Editing an antibody against an angiopoietin-related protein 7-like target, one mutant at a time

The target was an angiopoietin-related protein 7-like protein from Pectinidae, the scallop family; the sequence shown may be only one domain of it: MDGGWTVSVCDMDGGWTIIQQRLAGFTEFDQTWMNYKLGFGKPYEADFWLGNENIWRLTNAAGIQKPYTLRVELTSAEGETRFAEYGYFRIEDEYNGYRLVIGNYSGNAGDAMQTQNGTKFSTGNYDHAMIMNSNCALDRSGGWWFTDCNHANLNGAYKPGSGHNGIFWDTWKEAIDSIKEVRMMIRRGD
The starting binder was an antibody Fv, given as its heavy-chain and light-chain variable domains: VH: QVQLVQSGAEVKKPGASVKVSCKASGYTFTSSVIHWVRQAPGQGLEWMGWINPNGGKTNFAQIFQGRVTLTRDTSISTAYMDLNRLKSDDTAVYYCARRFKEQNTGGGIIMDVWGAGTTVTVSS VL: DIQMTQSPSSLSASVGDRVTITCQASQDIAFMLNWYQQQPGKAPKLLIYDADNLHTGVPSRFSGSGSGTDFTFTISSLQPEDIGTYYCQQQYDYYTFGGGTKLEIK

Backbone model:
């Protein structure tokens, strides 16, 4: 499909669409704005990012719609699993920086993304974070909705159990305790 | 004040290599990416690559892959550009430039402070 | 690679004239385009970032507009010190400069 979503990835647990996955670390997540827009990796294989343009289209289709639910599933290097769920999730268009709109938290991983609500997406070559003389996406090796380079980055370097620029969810695991497995999934609400 | 001071002019033979330095002052060297841009005589600007002095990560334009090496020495706040297998069409002025990002602004990596340039002449 | 096409390649204008330079990208780059001035014998100087934001200390006679693929740079009233070559530069995917527009004063 030209200019549209070309791969559908469905989680067997109730029709979730996977928008991001970290399982094996063979895909580079330190990518440009254009690549975060278009998506990268192989969606039905281990690691991928679906693409901000695709996520925007999915979460904003037809204007007035029921909100999407975001589910984040996390597995530590030690094998413990936790989750965060957000009762509404969307991002704004590219001209608004794919700004995060998120809320209505539930789960047992803690709400690491609440402070990132309302922020624009950042990449190593285009940083929207609110820190002078710093580039959060470059320092954290991945694109994300950074505020002050903290709280959450599920697109960090794949280094389970190690590293300043790892995958983190600060209400549970800091960057030095990098998370082993991640899935971000969306589902249209009822 | 923020400054980037570059090394002096170089004259090289084809096949040689050149190393241009860029010494930063007036800011925290590791907080900002350093870009390298060249300009052949009478021509436009051509981006070569960047280095993040924090950790040393680099990226290059495709045409320079395998010919350019970017390094830095954080103890003296200096970035280096090495270009090997020089050809006559590598004759150019080579600039370093830093990124600056102001709080509460849209967040491109802009090149707002430039060195004065280093002329590299490659002739037989 | 994203290619940037500037027009015109050169122009000549009088002090007080309105000057317009265009830049076209080979693909949609949203607003991620910057404008630089290079005066003879000097390093480039940033004027406009993100299509329409004036860099600190740049005179208000300079402006930029556009999005997507088509961008415009304007000097509302040309001054003698505005001679030089003007470059657009995209930052959507790496960095590509336009070919430049040489501005001369009549």
């Amino acid at each position: 499909m030209d200019g549209g979503w070309t791969v559908s990835v469905c989680d067997m647990d109730g029709g979730w669409t996977i928008i991001q996955q970290r399982l094996a670390g063979f895909t580079e997540f330190d990518q440009t704005w254009m690549n975060y827009k278009l998506g990268f990796g192989k969606p039905y294989e281990a690691d991928f990012w679906l693409g901000n343009e695709n996520i925007w289209r999915l979460t904003n289709a037809a204007g007035i719609q029921k909100p999407y639910t975001l589910r984040v599933e996390l597995t530590s290097a030690e094998g413990e699993t936790r989750f965060a769920e957000y009762g509404y999730f969307r991002i704004e268009d590219e001209y608004n920086g794919y700004r995060l709109v998120i809320g209505n938290y539930s789960g047992n991983a803690g709400d690491a993304m609440q402070t990132q609500n309302g922020t624009k997406f950042s990449t190593g070559n285009y940083d929207h974070a609110m820190i002078m003389n710093s580039n959060c996406a470059l320092d954290r090796s991945g694109g994300w909705w950074f505020t002050d380079c903290n709280h959450a980055n599920l697109n960090g370097a794949y280094k389970p159990g190690s590293g300043h620029n790892g995958i983190f969810w600060d209400t549970w695991k800091e960057a030095i305790d990098s998370i082993k497995e991640v899935r971000m999934m969306i589902r249209r609400g009822d | 004040q923020v400054q980037l001071v570059q090394s002096g002019a170089e004259v090289k033979k084809p096949g040689a290599s050149v190393k241009v330095s860029c010494k930063a002052s007036g800011y925290t060297f590791t907080s900002s990416v350093i870009h390298w841009v060249r300009q052949a005589p009478g021509q436009g600007l051509e981006w070569m690559g960047w280095i993040n002095p924090n950790g040393g990560k680099t990226n290059f334009a495709q045409i320079f892959q395998g010919r350019v090496t970017l390094t830095r020495d954080t103890s003296i706040s200096t970035a280096y550009m090495d270009l090997n297998r020089l050809k006559s069409d590598d004759t150019a002025v080579y600039y370093c430039a830093r990124r600056f990002k102001e709080q509460n602004t849209g967040g491109g990596i802009i090149m707002d402070v430039w060195g004065a340039g280093t002329t590299v002449t490659v002739s037989s | 690679d994203i290619q940037m096409t500037q027009s015109p390649s050169s122009l000549s204008a009088s002090v007080g004239d309105r000057v317009t330079i265009t830049c076209q990208a080979s693909q949609d780059i949203a607003f991620m385009l910057n404008w630089y001035q290079q005066q003879p014998g000097k390093a480039p100087k940033l004027l406009i970032y993100d299509a329409d934001n004036l860099h600190t200390g740049v005179p208000s006679r300079f402006s930029g507009s556009g999005s997507g693929t088509d961008f415009t740079f304007t000097i509302s009233s040309l001054q003698p010190e505005d001679i030089g070559t003007y470059y657009c530069q995209q930052q959507y995917d790496y960095y590509t400069f336009g070919g430049g527009t040489k501005l001369e004063i009549k």

Residues are numbered sequentially along each chain shown. All structures and outcomes here were computed, and no binding has been measured in the laboratory.

The site on the target combined a helical patch (Trp33, Met34, Lys37, Leu138, Asp139) with several loops, including Glu94-Tyr95 and the stretches 124 to 128 and 133 to 135. In the starting model, the light chain covered the target's Trp33, Met34, Glu94, Tyr95 and Tyr126. Heavy-chain CDR-H3 lay along the target's loop from Asp127 to Asn135, while heavy-chain Trp50 and Asn52 rested against the target's Leu138. Heavy-chain Lys57 formed a salt bridge with the target's Asp30. Each mutant below was built on the running best, meaning the best design up to that point.

The first mutant carried threonine in place of light-chain Asp28, in CDR-L1. Set against the starting design, its predicted binding was indistinguishable, so the start remained the running best. Asp28 had only grazed the target's Tyr95, and Thr28 made similarly light contact with Tyr95 and Lys37. With so little contact before or after, a small effect is unsurprising. Two heavy-chain contacts, from Gln103 and Ile109, also disappeared from the model, and the edit does not obviously explain that.

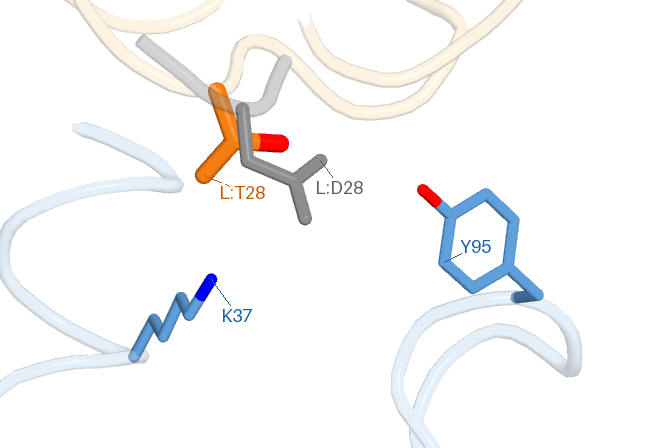
Threonine in place of light-chain Asp28, with the old side chain in gray, the new one in orange and the target's Lys37 and Tyr95 in blue. Dashes in these pictures mark polar contacts in a single prediction; the discussion ignores those that don't recur across predictions.

The next mutant had tryptophan in place of light-chain Phe31, also in CDR-L1. It was predicted to bind the target far more tightly than the running best, and the edit was carried forward. Phe31 had lain against the target's Tyr95 and Tyr126. Trp31 kept both contacts, reached Glu94 as well, and added a hydrogen bond to Tyr126. The likely reason is that tryptophan offers a larger aromatic surface plus a polar group that phenylalanine lacks.

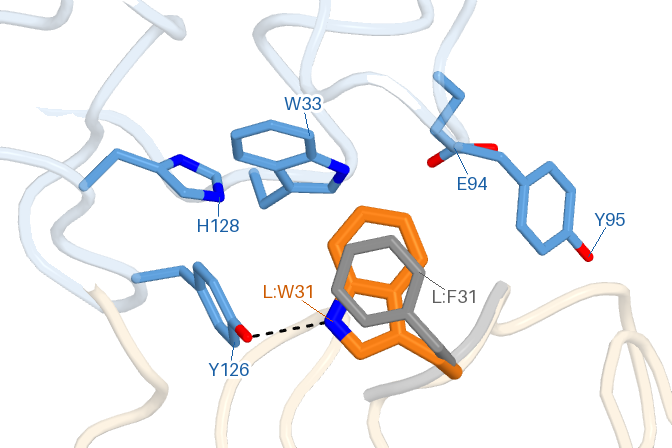
Tryptophan in place of light-chain Phe31, near the target's Trp33, Glu94, Tyr95, Tyr126 and His128.

Two edits then came together: leucine in place of heavy-chain Ile109 in CDR-H3, and isoleucine in place of light-chain Tyr92 in CDR-L3. The predicted outcome for binding was an improvement, and both were kept. Leu109 still touched the target's Asn125. Ile92 gave up the tyrosine's hydrogen bonds to Lys37 and Glu94, but stayed against Trp33 and Met34 and kept its backbone hydrogen bonds to Met34 and Asn125. Perhaps a greasy side chain suits the Trp33-Met34 surface well enough to offset the lost polar contacts, though the pair cannot show which edit helped.

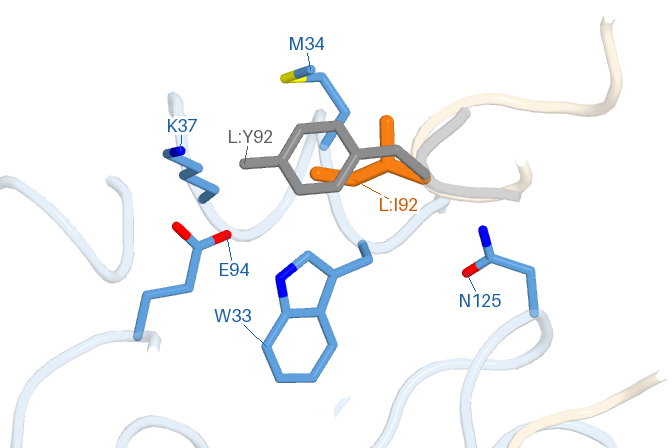
Isoleucine in place of light-chain Tyr92, beside the target's Trp33, Met34, Lys37, Glu94 and Asn125.

Next came arginine in place of light-chain Tyr95, at the end of CDR-L3. The bottom line was much poorer predicted binding, and the edit was dropped. Tyr95 had made only slight contact with the target's Asn125, and Arg95 made no lasting contact at all. Losses appeared elsewhere too: heavy-chain Lys101 no longer bonded to the backbone of the target's Ile131, and light-chain Tyr94 left Thr32. Putting a long, charged side chain where an aromatic one had been may have disturbed the surrounding loops.

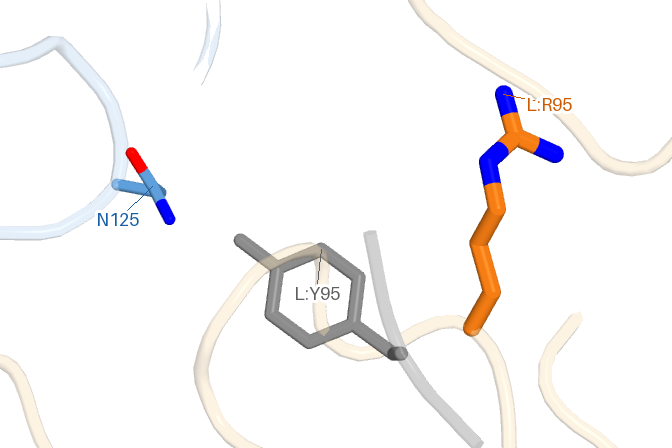
Arginine in place of light-chain Tyr95, near the target's Asn125.

The following mutant put leucine in place of light-chain Ile92. Its modelled interface was likely far worse than that of the running best, so Ile92 stayed. Leu92 still met the target's Trp33 and Met34 and kept its backbone hydrogen bond to Asn125, but the backbone pairing with Met34 was gone. Isoleucine and leucine are equally greasy and the same size, so the difference probably lies in how the side chain branches.

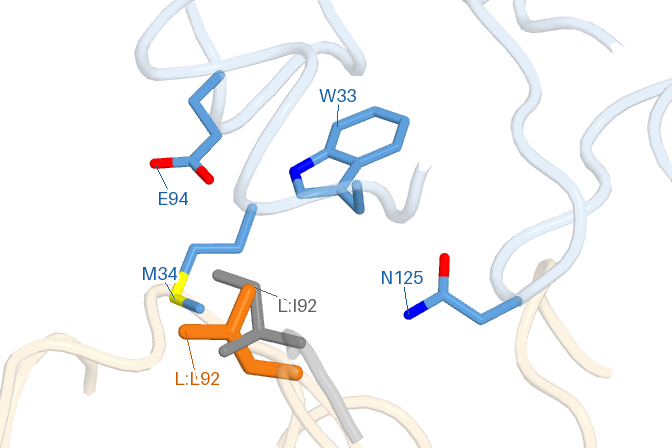
Leucine in place of light-chain Ile92, near the target's Trp33, Met34, Glu94 and Asn125.

Two CDR-H3 edits followed: tyrosine in place of heavy-chain Lys101 and tryptophan in place of heavy-chain Gly107. Set against the running best, this mutant was predicted to be far inferior, and neither edit was kept. Lys101 had hydrogen-bonded to the backbone of the target's Ala129 and Ile131; Tyr101 instead lay against Met130 and Asn133. Gly107 had made slight contact with Tyr126 and Asp127, while Trp107 pressed on Tyr126 and His128. More contact did not mean better predicted binding. Crowding by the two bulky rings is one possible reason.

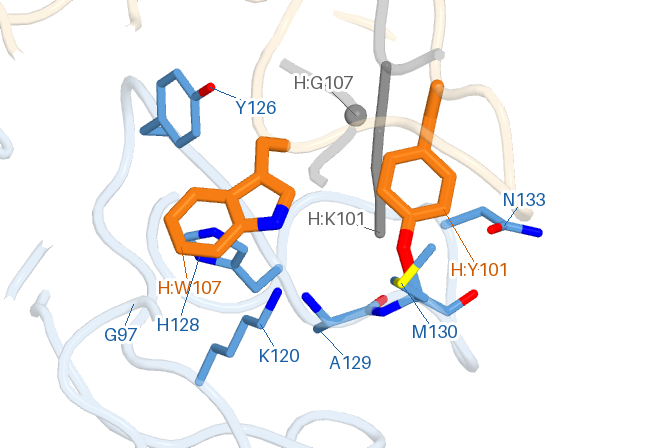
Tyrosine in place of heavy-chain Lys101 and tryptophan in place of heavy-chain Gly107, near the target's Gly97, Lys120, Tyr126, His128, Ala129, Met130 and Asn133.

Isoleucine in place of heavy-chain Gly108 was tried next. This mutant was predicted to bind less tightly than the running best, and it was set aside. Gly108 had brushed the target's Tyr126, and Ile108 brushed Tyr126 and Asp127. The contacts hardly changed, so the cost may come from adding bulk where the loop had only a glycine.

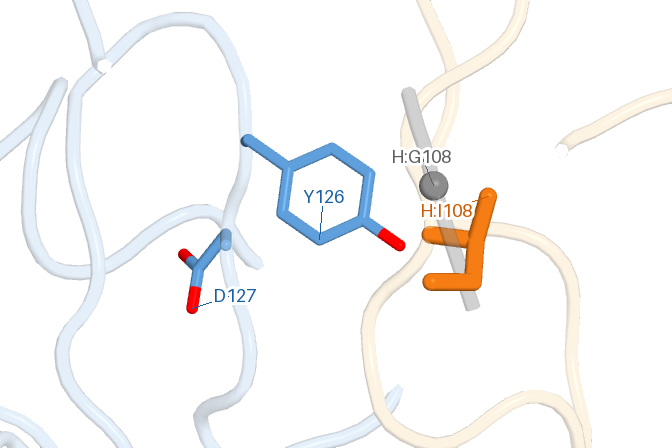
Isoleucine in place of heavy-chain Gly108, near the target's Tyr126 and Asp127.

Another CDR-H3 pair was threonine in place of heavy-chain Lys101 and lysine in place of heavy-chain Gln103. The predicted outcome was an improvement, and both edits joined the running best. Thr101 lost the lysine's hydrogen bonds to the target's backbone but rested against Asn133. Lys103 gave up the glutamine's contact with Met132 and found no lasting partner. Elsewhere, heavy-chain Trp50 gained contact with Asn125. The listed contacts do not settle why this helped, or which edit mattered.

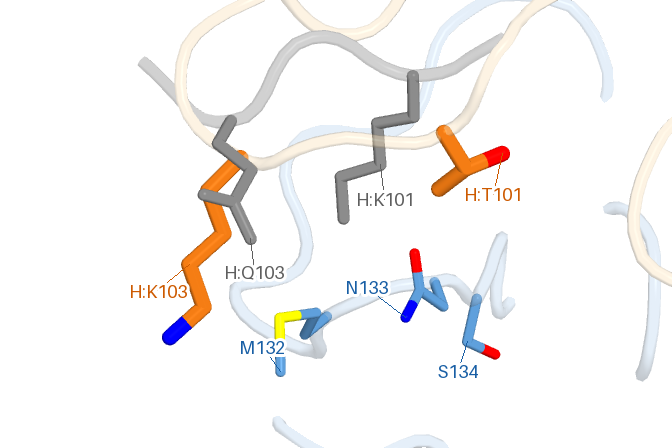
Threonine in place of heavy-chain Lys101 and lysine in place of heavy-chain Gln103, with the old binder laid onto the new pose, near the target's Met132, Asn133 and Ser134.

Proline then took the place of heavy-chain Leu109. The bottom line was much poorer predicted binding, and Leu109 was retained. The leucine had made light contact with the target's Gly124, Asn125, Asn135 and Leu138, whereas Pro109 lay against Tyr126. Heavy-chain Arg99 gained a hydrogen bond to the backbone of Gly124, but Trp50 lost Asn125 and Gly107 lost its backbone hydrogen bond with Asp127. Proline's rigidity probably reshaped the loop.

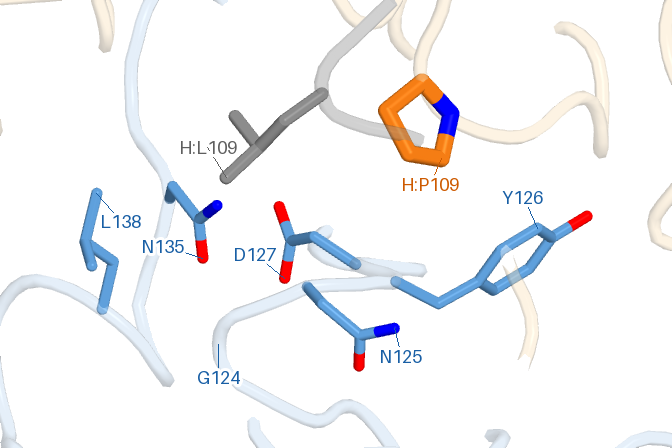
Proline in place of heavy-chain Leu109, near the target's Gly124, Asn125, Tyr126, Asp127, Asn135 and Leu138.

The next mutant combined phenylalanine in place of heavy-chain Lys103 with isoleucine in place of light-chain Met32. Its modelled interface was likely far worse than that of the running best, and both edits were dropped. Neither Lys103 nor Phe103 held steady contact with the target. Ile32 still met Trp33 and Tyr126, as Met32 had, but neighboring light-chain Ala30 lost Tyr95. These small changes do not account for so large a drop.

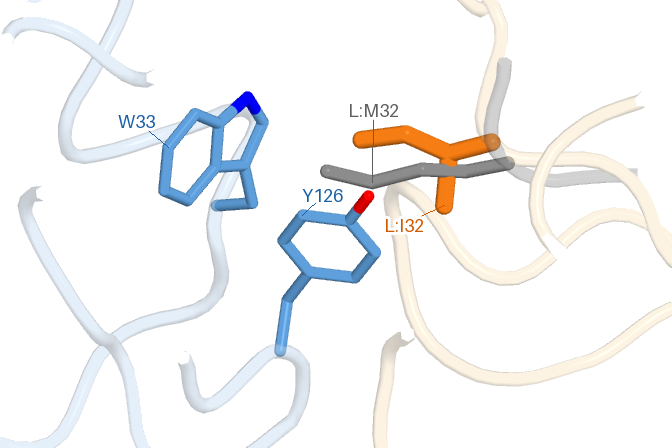
Isoleucine in place of light-chain Met32, near the target's Trp33 and Tyr126.

Threonine in place of heavy-chain Val33, in CDR-H1, was paired with alanine in place of heavy-chain Lys103. Set against the running best, the mutant was predicted to be far inferior, and it went no further. Both Val33 and Thr33 lay against the target's Leu138, and position 103 touched nothing steadily either way. Threonine is close to valine in size but more polar, which may suit a greasy leucine less well; the paired edit leaves that uncertain.

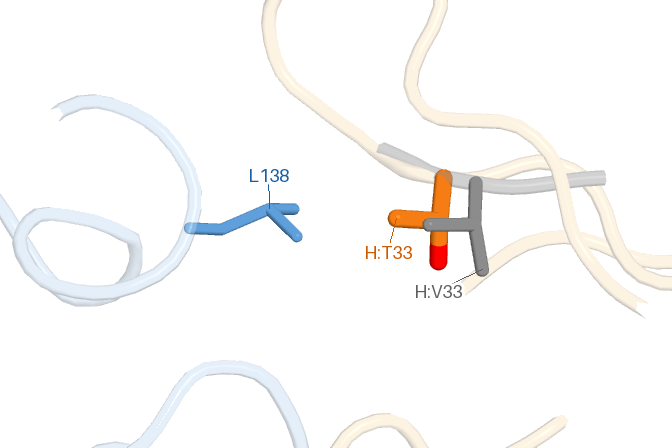
Threonine in place of heavy-chain Val33, facing the target's Leu138.

Two light-chain edits came next: phenylalanine in place of Trp31, restoring the starting residue, and lysine in place of Tyr94. This mutant was predicted to bind far less tightly than the running best, so Trp31 and Tyr94 stayed. Trp31 had held the target's Glu94, Tyr95 and Tyr126, and Tyr94 had held Thr32. The mutant's modelled position was too uncertain to read new contacts. Losing the larger aromatic group fits the earlier gain from Trp31, but the share owed to Lys94 is unknown.

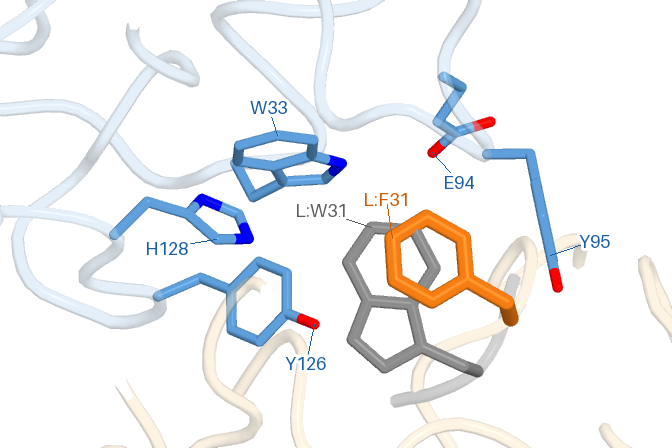
Phenylalanine in place of light-chain Trp31, near the target's Trp33, Glu94, Tyr95, Tyr126 and His128.

Glycine in place of light-chain Ala30 was then joined by serine in place of light-chain Asp93. The predicted outcome was a steep decline, and both edits were rejected. Ala30 had touched the target's Tyr95, while Asp93 had hydrogen-bonded to Thr32 and lain against Met34. Again the model gave no dependable placement for the new side chains. Serine is smaller than aspartate and uncharged, so a weakened hold on Thr32 is plausible.

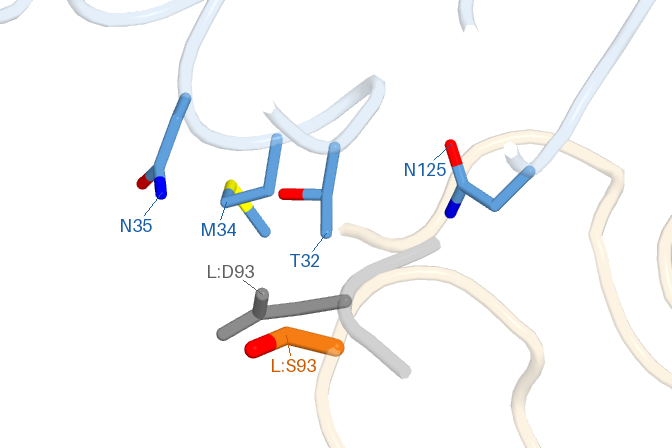
Serine in place of light-chain Asp93, laid onto the earlier design's pose, near the target's Thr32, Met34, Asn35 and Asn125.

Another pair put phenylalanine in place of heavy-chain Glu102 and asparagine in place of light-chain Asp93. The bottom line was much poorer predicted binding, and the running best stood. Glu102 had only skimmed the target's Asn133, while Asp93 held Thr32 and Met34 as before. The new contacts could not be read with confidence. Asparagine nearly matches aspartate in size but lacks its charge, so the charge may matter, although Phe102 could equally be to blame.

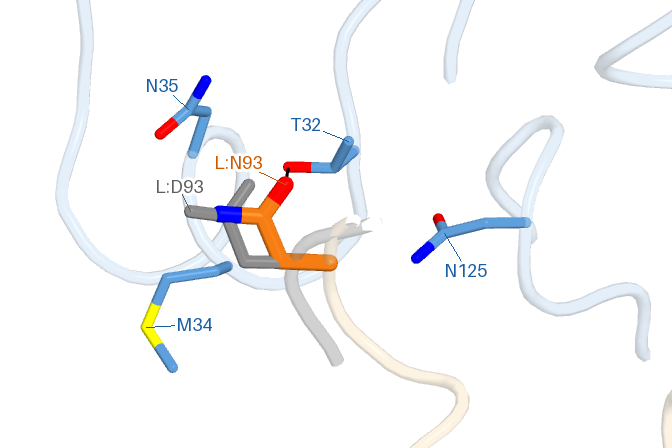
Asparagine in place of light-chain Asp93, near the target's Thr32, Met34, Asn35 and Asn125.

The overall best was therefore the mutant that introduced Thr101 and Lys103, which also carried heavy-chain Leu109 and light-chain Trp31 and Ile92. It was predicted to bind far more tightly than the start: VH: QVQLVQSGAEVKKPGASVKVSCKASGYTFTSSVIHWVRQAPGQGLEWMGWINPNGGKTNFAQIFQGRVTLTRDTSISTAYMDLNRLKSDDTAVYYCARRFTEKNTGGGLIMDVWGAGTTVTVSS VL: DIQMTQSPSSLSASVGDRVTITCQASQDIAWMLNWYQQQPGKAPKLLIYDADNLHTGVPSRFSGSGSGTDFTFTISSLQPEDIGTYYCQQQIDYYTFGGGTKLEIK

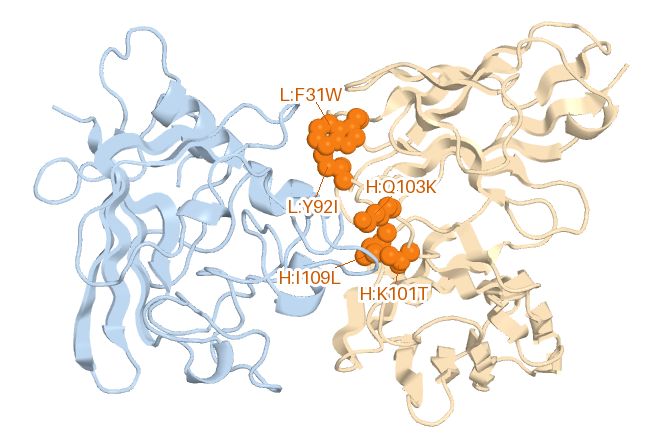
The whole final complex, with the target in pale blue, the binder in pale orange and the side chains that differ from the start as orange spheres.

What does this target want from a binder? The predictions favor a broad aromatic side chain at light-chain 31, against Glu94, Tyr95 and Tyr126, with tryptophan clearly ahead of phenylalanine. At light-chain 92, facing Trp33 and Met34, they favor isoleucine and strongly disfavor leucine; its advantage over tyrosine is less certain, because that edit had a partner. Light-chain Tyr95 is worth keeping over arginine despite its slight contact. Light-chain Asp93 looks valuable for holding Thr32, since serine and asparagine both came with steep declines, though never alone.

On the heavy chain, the predictions favor glycine over isoleucine at 108 and leucine over proline at 109. Threonine at 101 appeared in an improved pair and tyrosine in a failed one, so a small side chain there is a reasonable but unproven choice. Keeping Val33 against Leu138, light-chain Met32 against Trp33 and Tyr126, and Gly107 in its tight loop is prudent on similar, confounded evidence. Lys103 has no steady partner, yet both mutants that replaced it declined alongside other edits, so its role remains open. Light-chain 28 tolerated threonine in the starting design.

Some apparent anchors were never edited: heavy-chain Lys57, which pairs with the acidic Glu28 and Asp30 in the final model, and light-chain Asp50, which hydrogen-bonds to Tyr126. They are sensible to preserve. Above all, the predictions advise against bulk or rigidity in the tip of CDR-H3, and against judging an edit by its number of contacts alone.